# Shaping a nanobody against an alkyl hydroperoxide reductase

The target is an alkyl hydroperoxide reductase from Balneolaceae, possibly a single domain of it. Its site spans helices and loops, mixing hydrophobic side chains with acidic ones.

Target sequence: MKTFLVFVLILMFGITTPGDKILVNATADQIVEKIAEFKNEKPVLVNFWATWCAPCIEEFPFLMKLNKEYEGQFKLIFVSGDFEEAREDAVAFLKKQGVDFETYFKVGKDNDFITTISNEWTGALPFTIVYNKKGEVSAAWEGKAEFETFESELLNVINED

Starting nanobody (VHH): QVQLVESGGGLVRTGGSLRLSCAASGSDLSDYAFKWYRQAPGLQREWIATILNSDYEYYASSVEGRFTGSRENEETVYLYLNNLEPEDTAVYYCEVRDRYGRLSYWGQGTQVTVSS

The two are predicted to dock like this:
């Protein structure tokens, strides 16, 4: 009788869908750790965005195009700066954009987060950082970019060897 | 300093329609996305729509297919509420947020009441 309940709990624990992982809470330190996972493997491009940020939304398709065209040659990381009441908004946007990989939802105090990520970042969105294969910052900028800018900065770190 | 005013709420029967508007005044709003939220009595505020322009409009699953937004210009958005049901009864708010995410601007809200 009680053995049957244990099996049900195990099955329910295994039924959780991958969709619950599209937007995962992360501190700045956890983002830095995620970037470091690719050190000596591939370059990383990190994009900080939010659903209230019109230029973030406007450039997002360029990043999706970049990810498709350079699949396997770099890691794309998205970090949302939205507040909790906009979590569903952020998830809906990511799905509409065709994102099918884990992305992050910023947690922690804004000033601590910003300074941990970059001393040159004012906190304005969008913000993009490109890391080379050694985990070093190659480029960082605030503001909307065109596809050609994203591509040029990415090729710099792909071709660096 | 941005000020937002929602309007167009009212009492409608189940299956009815309303058009809400959000009028903004203040600084240049071209880089702002307008969001619609609603709050029923005793419930948490619920995100329902984000409207940047005709290419970037998306909706909560609870209203998708029934609600449609449009941006008239940098200062005005509309939300068309169709096939309204009693559970859509709420105060509807619009919101914008500055480029740093530190200041949010909200309207006073407009009441939508859907009777059976």

All structures and binding effects here are computed, not measured. Residues are numbered sequentially along each chain, without an antibody numbering scheme. Every substitution is in the nanobody, and each variant is compared with the current lead, initially the starting design.

## 1. What does Ala33→Lys/Tyr56→Leu do?

The pair is predicted to impair binding severely. In the current lead, Ala33 (CDR1) rests against target Trp52, and Tyr56 (CDR2) covers target Ile57, Glu58 and Pro61. The variant has no reliable pose. Lysine may crowd the tryptophan, or leucine may cover too little surface.

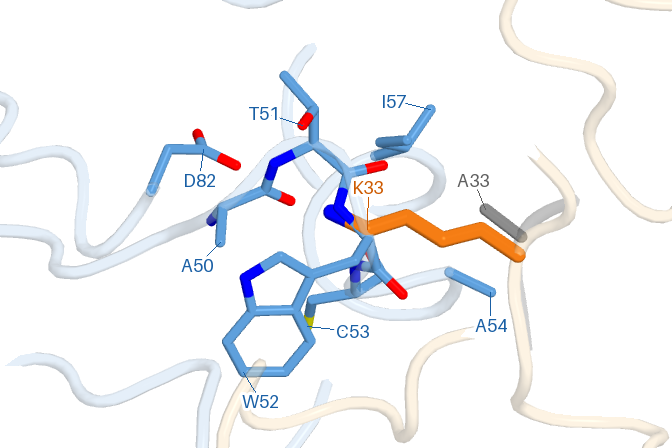
Ala33→Lys near target Trp52, overlaid on the earlier pose, with the old side chain gray, the new one orange and target residues blue. In every panel, a dashed line is a polar contact in that particular model; the discussion ignores those that don't recur across predictions.

## 2. How does Leu52→Phe/Arg97→Tyr fare?

Predicted binding is essentially unchanged, so the current lead stays. In CDR2, Phe52 keeps target Ala54 and Ile57 but trades Glu58 for Trp52. In CDR3, Tyr97 still meets target Trp52 but loses arginine's contact with Phe83 and salt bridge to Glu85. New aromatic packing may offset these losses.

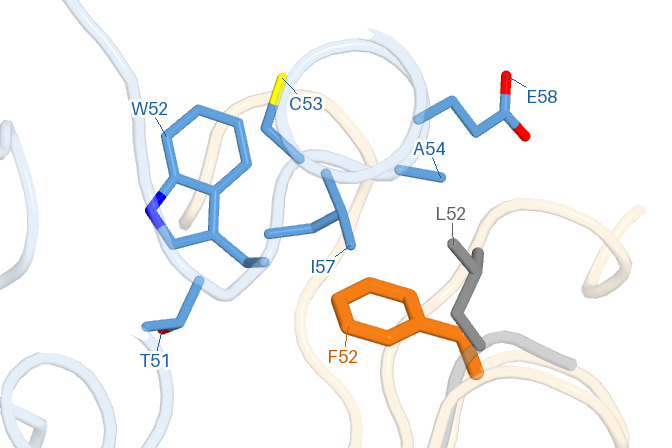
Leu52→Phe beside target Trp52, Ala54 and Ile57.

## 3. What follows from Tyr56→Phe/Gly101→Lys?

This variant is expected to be a much weaker binder, and it cannot be placed with confidence. Position 56 loses only a hydroxyl, whereas Gly101 (CDR3), which grazes target Trp52 and Phe83, gains a long, charged side chain. The latter seems more disruptive, though the pair cannot prove it.

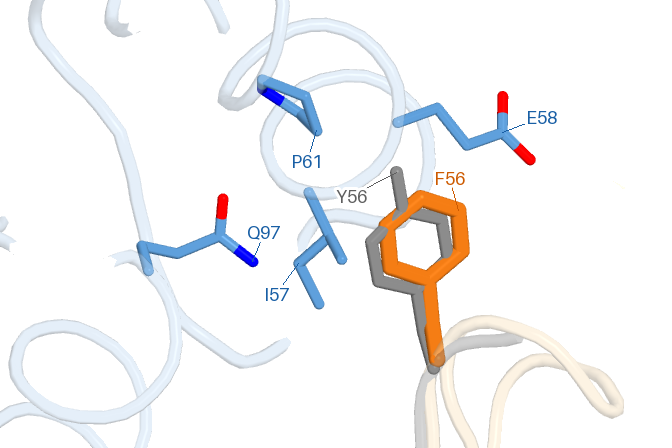
Tyr56→Phe near target Ile57, Glu58 and Pro61.

## 4. What about Tyr58→Phe/Tyr100→Thr?

The calculation favors this variant, which becomes the current lead. Without its hydroxyl, position 58 (CDR2) gives up a hydrogen bond to target Asp89 and its packing on Asp89 and Ala92, lying instead against Phe93 and Lys96. Thr100 (CDR3) keeps target Ala124 and adds Gly123, while nanobody Arg102 gains a hydrogen bond to the backbone of target Thr122. A smaller residue may let CDR3 settle closer, but neither substitution can be credited alone.

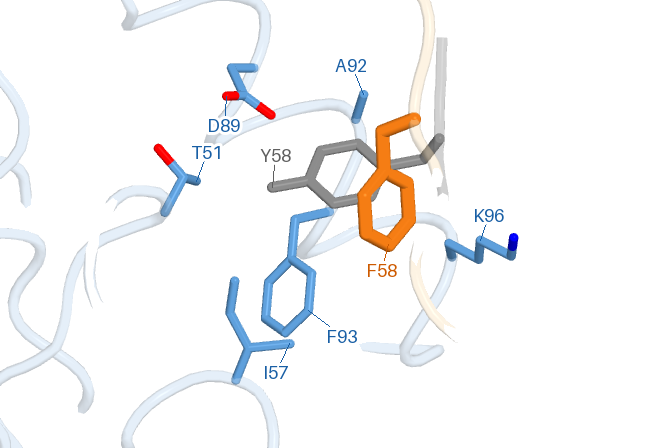
Tyr58→Phe among target Asp89, Phe93 and Lys96.

## 5. How does Phe58→Tyr/Thr100→Ser compare?

These substitutions are expected to hurt and are dropped. Tyr58 regains its hydrogen bond to target Asp89, but Ser100 leaves target Gly123 and Ala124 and only brushes Trp52. Nanobody Ala33 also loses target Trp52. The restored bond apparently cannot compensate, and threonine's methyl group may matter for packing.

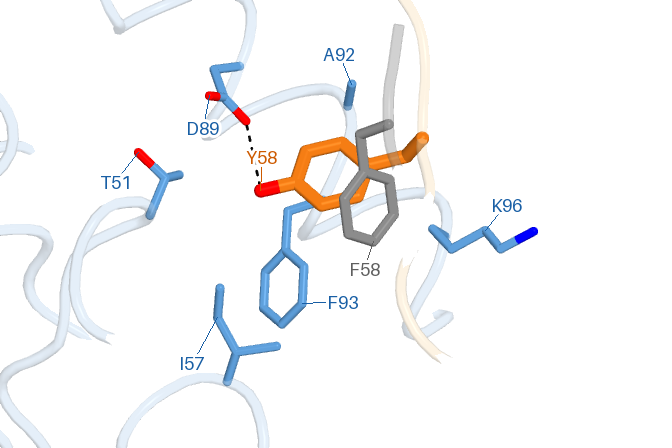
Phe58→Tyr near target Asp89, Ala92 and Phe93.

## 6. What happens with Leu52→Phe/Tyr56→Val?

Binding is predicted to be greatly impaired. Phe52 keeps target Ala54 and Ile57 and adds Glu58. Tyr56 lies on target Ile57 and Phe93 in the current lead, but valine hardly reaches Ile57. Since Phe52 is tolerated in variant 2, losing the ring at 56 is the likelier cause.

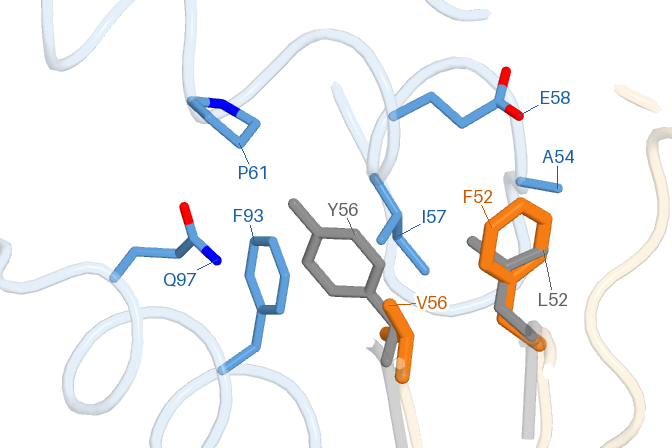
Leu52→Phe/Tyr56→Val facing target Ala54, Ile57 and Phe93.

## 7. What is the effect of Asp31→Ser/Glu57→Asp?

The calculation strongly disfavors it. Ser31 (CDR1) preserves the backbone hydrogen bond with target Ala54, and position 57 (CDR2), previously without a steady partner, gains a backbone hydrogen bond to target Lys96. Nanobody Tyr56 loses target Phe93, and Arg102 loses target Thr122, but these shifts hardly explain so large a drop.

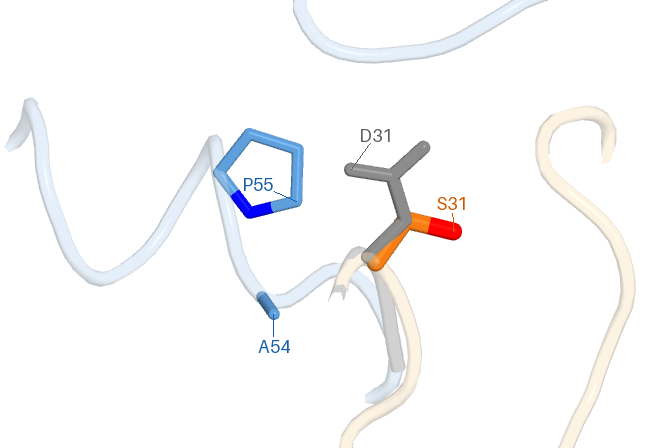
Asp31→Ser beside target Ala54 and Pro55.

## 8. What comes of Asp31→Val/Glu57→Arg?

A much weaker binder is expected, with no dependable pose. Asp31 bonds to target Ala54 through its backbone, and Glu57 has no lasting contact, so no direct side-chain interaction explains this. One of these acids may help through loop shape or overall charge.

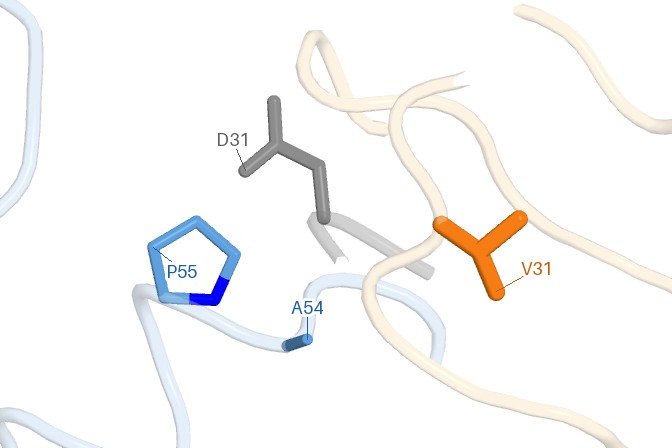
Asp31→Val near target Ala54 and Pro55, overlaid on the earlier pose.

## 9. How does Asp55→Tyr/Gly101→Glu fare?

It is predicted to impair binding sharply, leaving the pose uncertain. Asp55 (CDR2) only skims target Lys96, as Gly101 does target Trp52 and Phe83. With either charge at 101 now appearing in a disfavored pair, that position may need glycine's small size or flexibility.

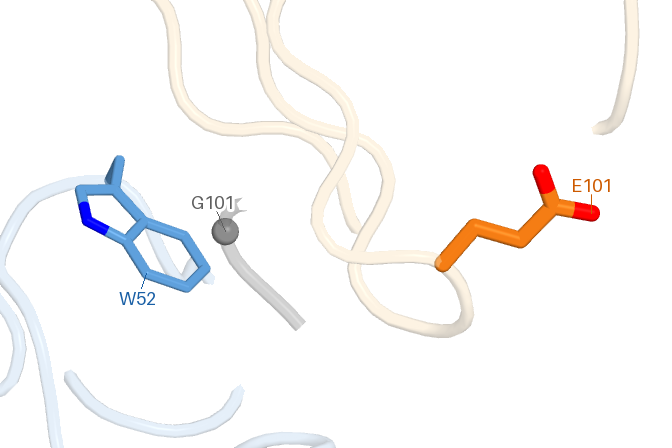
Gly101→Glu near target Trp52, overlaid on the earlier pose.

## 10. What does Arg99→Pro/Thr100→Trp do?

The pair is expected to hurt badly, and no convincing complex emerges. Arg99 (CDR3) forms a backbone-to-backbone hydrogen bond with target Leu125. Proline lacks a backbone NH and restricts the loop, while tryptophan may be too bulky where Thr100 meets target Gly123 and Ala124.

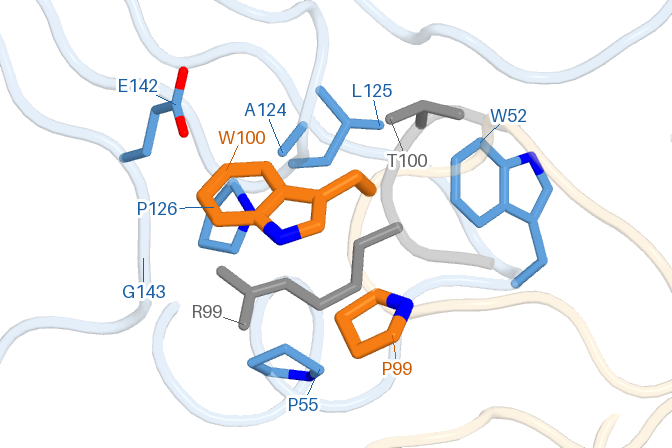
Arg99→Pro/Thr100→Trp near target Ala124 and Leu125, overlaid on the earlier pose.

## 11. What about Tyr32→His/Thr50→Lys?

This variant is heavily disfavored by the calculation and has no trustworthy pose. Tyr32 (CDR1) makes only glancing contact with target Ala54, but Thr50 (CDR2) hydrogen-bonds to target Asp89. Lysine complements that charge, yet may be too long for the space.

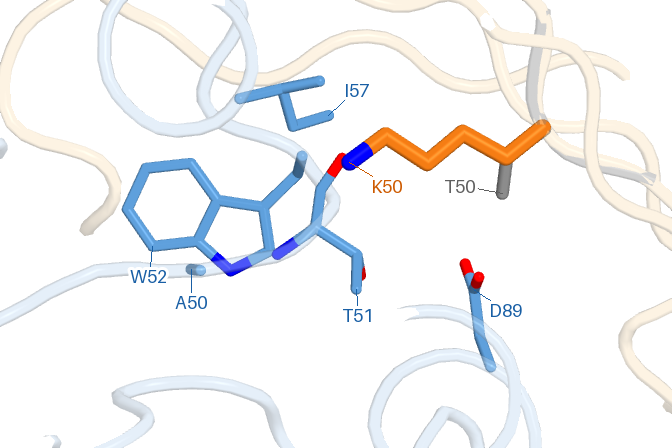
Thr50→Lys near target Trp52 and Asp89, overlaid on the earlier pose.

## 12. What follows from Arg99→Tyr/Thr100→Ala?

Expect a far weaker binder, whose placement is unresolved. Tyrosine could keep a backbone bond to target Leu125 but cannot mimic arginine's side chain, which also bonds to that backbone. Alanine offers less surface to target Gly123 and Ala124. Either loss could loosen CDR3.

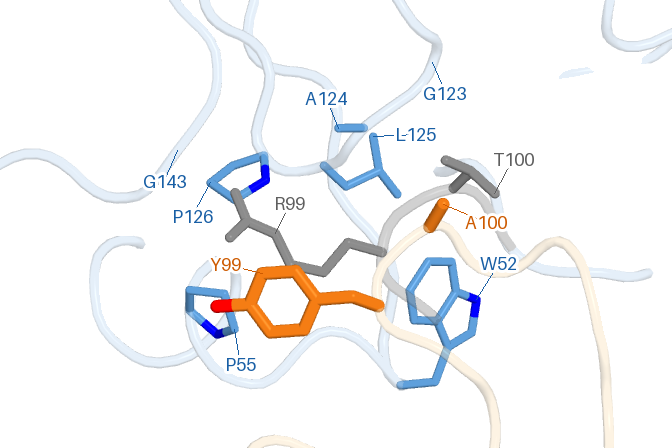
Arg99→Tyr/Thr100→Ala near target Gly123, Ala124 and Leu125.

## 13. How does Leu52→Ile/Arg97→Ile compare?

It is predicted to impair binding greatly, with no credible pose. Position 52, against target Ala54 and Ile57, changes shape but stays hydrophobic. At 97, isoleucine may be too short to reach target Trp52 and Phe83 as arginine does.

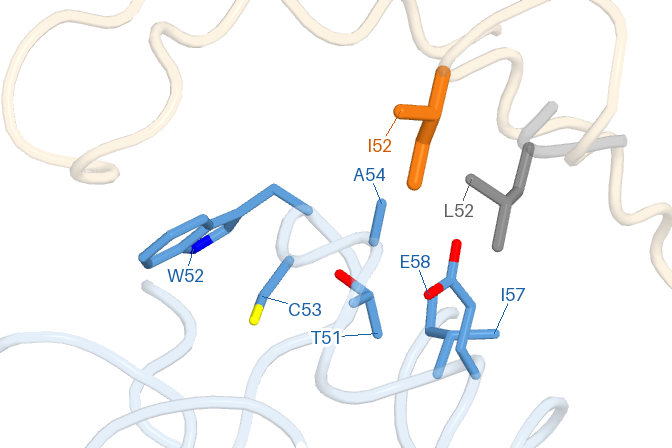
Leu52→Ile beside target Ala54 and Ile57.

## 14. What happens with Leu52→Ile/Tyr56→Phe?

This variant is expected to be a stronger binder and becomes the current lead. Ile52 retains target Ala54 and Ile57, while Phe56 keeps target Ile57 and exchanges Phe93 for Glu58 and Pro61. Nanobody Ser61 gains a hydrogen bond to target Glu88, although Arg102 loses its bond to target Thr122.

The pair may fit this helix more snugly. Its success also points to Gly101→Lys and Arg97→Ile as the likely liabilities in variants 3 and 13.

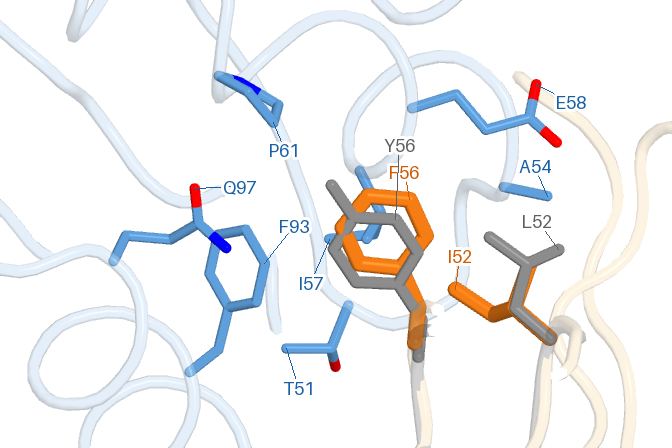
Leu52→Ile/Tyr56→Phe along target Ala54, Ile57, Glu58 and Pro61.

## 15. What is the effect of Phe58→Trp?

It is predicted to improve binding and is carried forward. Phenylalanine touches target Phe93 and Lys96, whereas tryptophan spreads over Thr51, Ile57, Asp89, Ala92 and Phe93 and hydrogen-bonds to Asp89, including its backbone. Nanobody Lys35 also regains a salt bridge to target Asp82, though Ser61 and Arg102 lose hydrogen bonds.

Here the gain belongs to one substitution. The indole probably suits this pocket by combining a broad hydrophobic face with a hydrogen-bond donor.

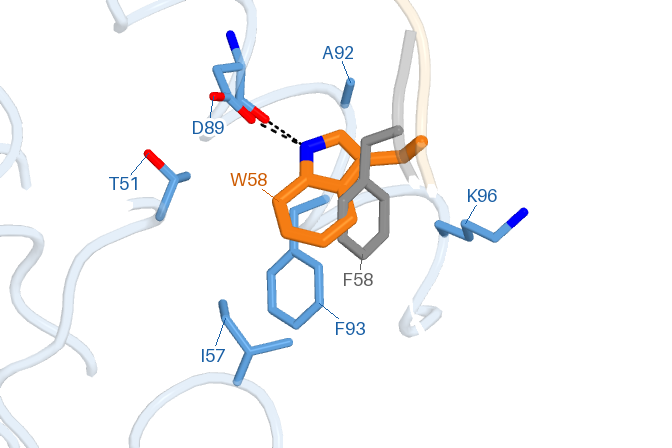
Phe58→Trp among target Thr51, Ile57, Asp89, Ala92 and Phe93.

## 16. What does Leu103→Arg do?

The calculation is indifferent, and the current lead stands. Neither side chain at this CDR3 position touches the target consistently, so the added charge apparently finds no partner.

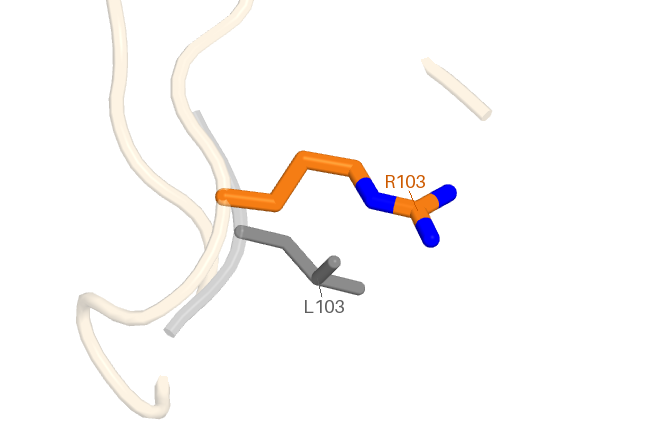
Leu103→Arg, with no target residue close enough to draw.

## 17. How does Lys35→Phe fare?

The substitution is expected to hurt and is not kept. Phe35 (CDR1) still packs against target Thr51 and Trp52, but forfeits lysine's hydrogen bond to Thr51 and salt bridges to Asp82 and Asp89. Packing alone appears insufficient beside these acids.

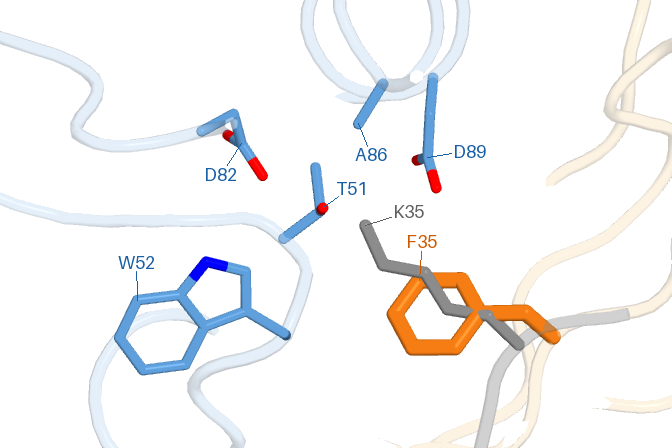
Lys35→Phe near target Thr51, Trp52, Asp82 and Asp89.

## What the target wants from a binder

Variant 15 is the best design, carrying Leu52→Ile/Tyr56→Phe/Tyr58→Trp/Tyr100→Thr. It has a confidently modelled interface and is expected to be a much stronger binder than the start.

Final sequence: QVQLVESGGGLVRTGGSLRLSCAASGSDLSDYAFKWYRQAPGLQREWIATIINSDFEWYASSVEGRFTGSRENEETVYLYLNNLEPEDTAVYYCEVRDRTGRLSYWGQGTQVTVSS

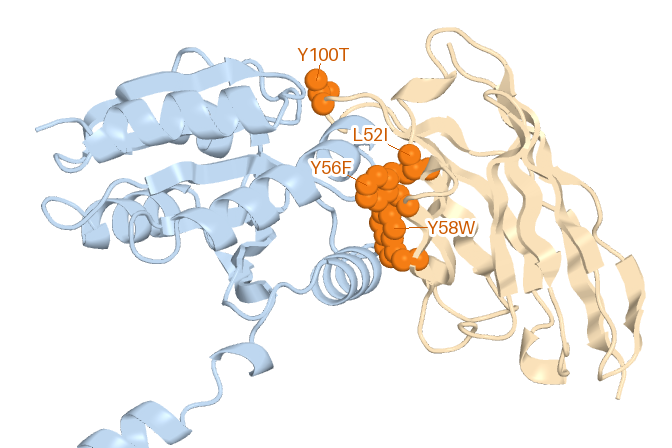
The final complex, with the target pale blue, the nanobody pale orange and substituted side chains as orange spheres.

The predictions favor hydrophobic CDR2 side chains around target Ile57: isoleucine at 52, an aromatic ring at 56, and tryptophan at 58, which also bonds to target Asp89. They favor the positive charge of nanobody Lys35 between target Asp82 and Asp89. Nanobody Thr50 and framework Trp47 also bond to Asp89, while framework Tyr37 and Arg45 meet target Glu85, though the framework is untested.

Target Trp52 is flanked by the nanobody's small Ala33 and long Arg97. Along target Ala124 and Leu125, the favored CDR3 keeps Arg99 and a compact Thr100.

The calculation disfavors losing the charge at nanobody position 35. On the less certain evidence of paired substitutions, it also argues against lysine at 33 or 50, aliphatic residues at 56, isoleucine at 97, a charge at 101, and replacing Asp31 with Glu57 or Arg99 with Thr100 as pairs.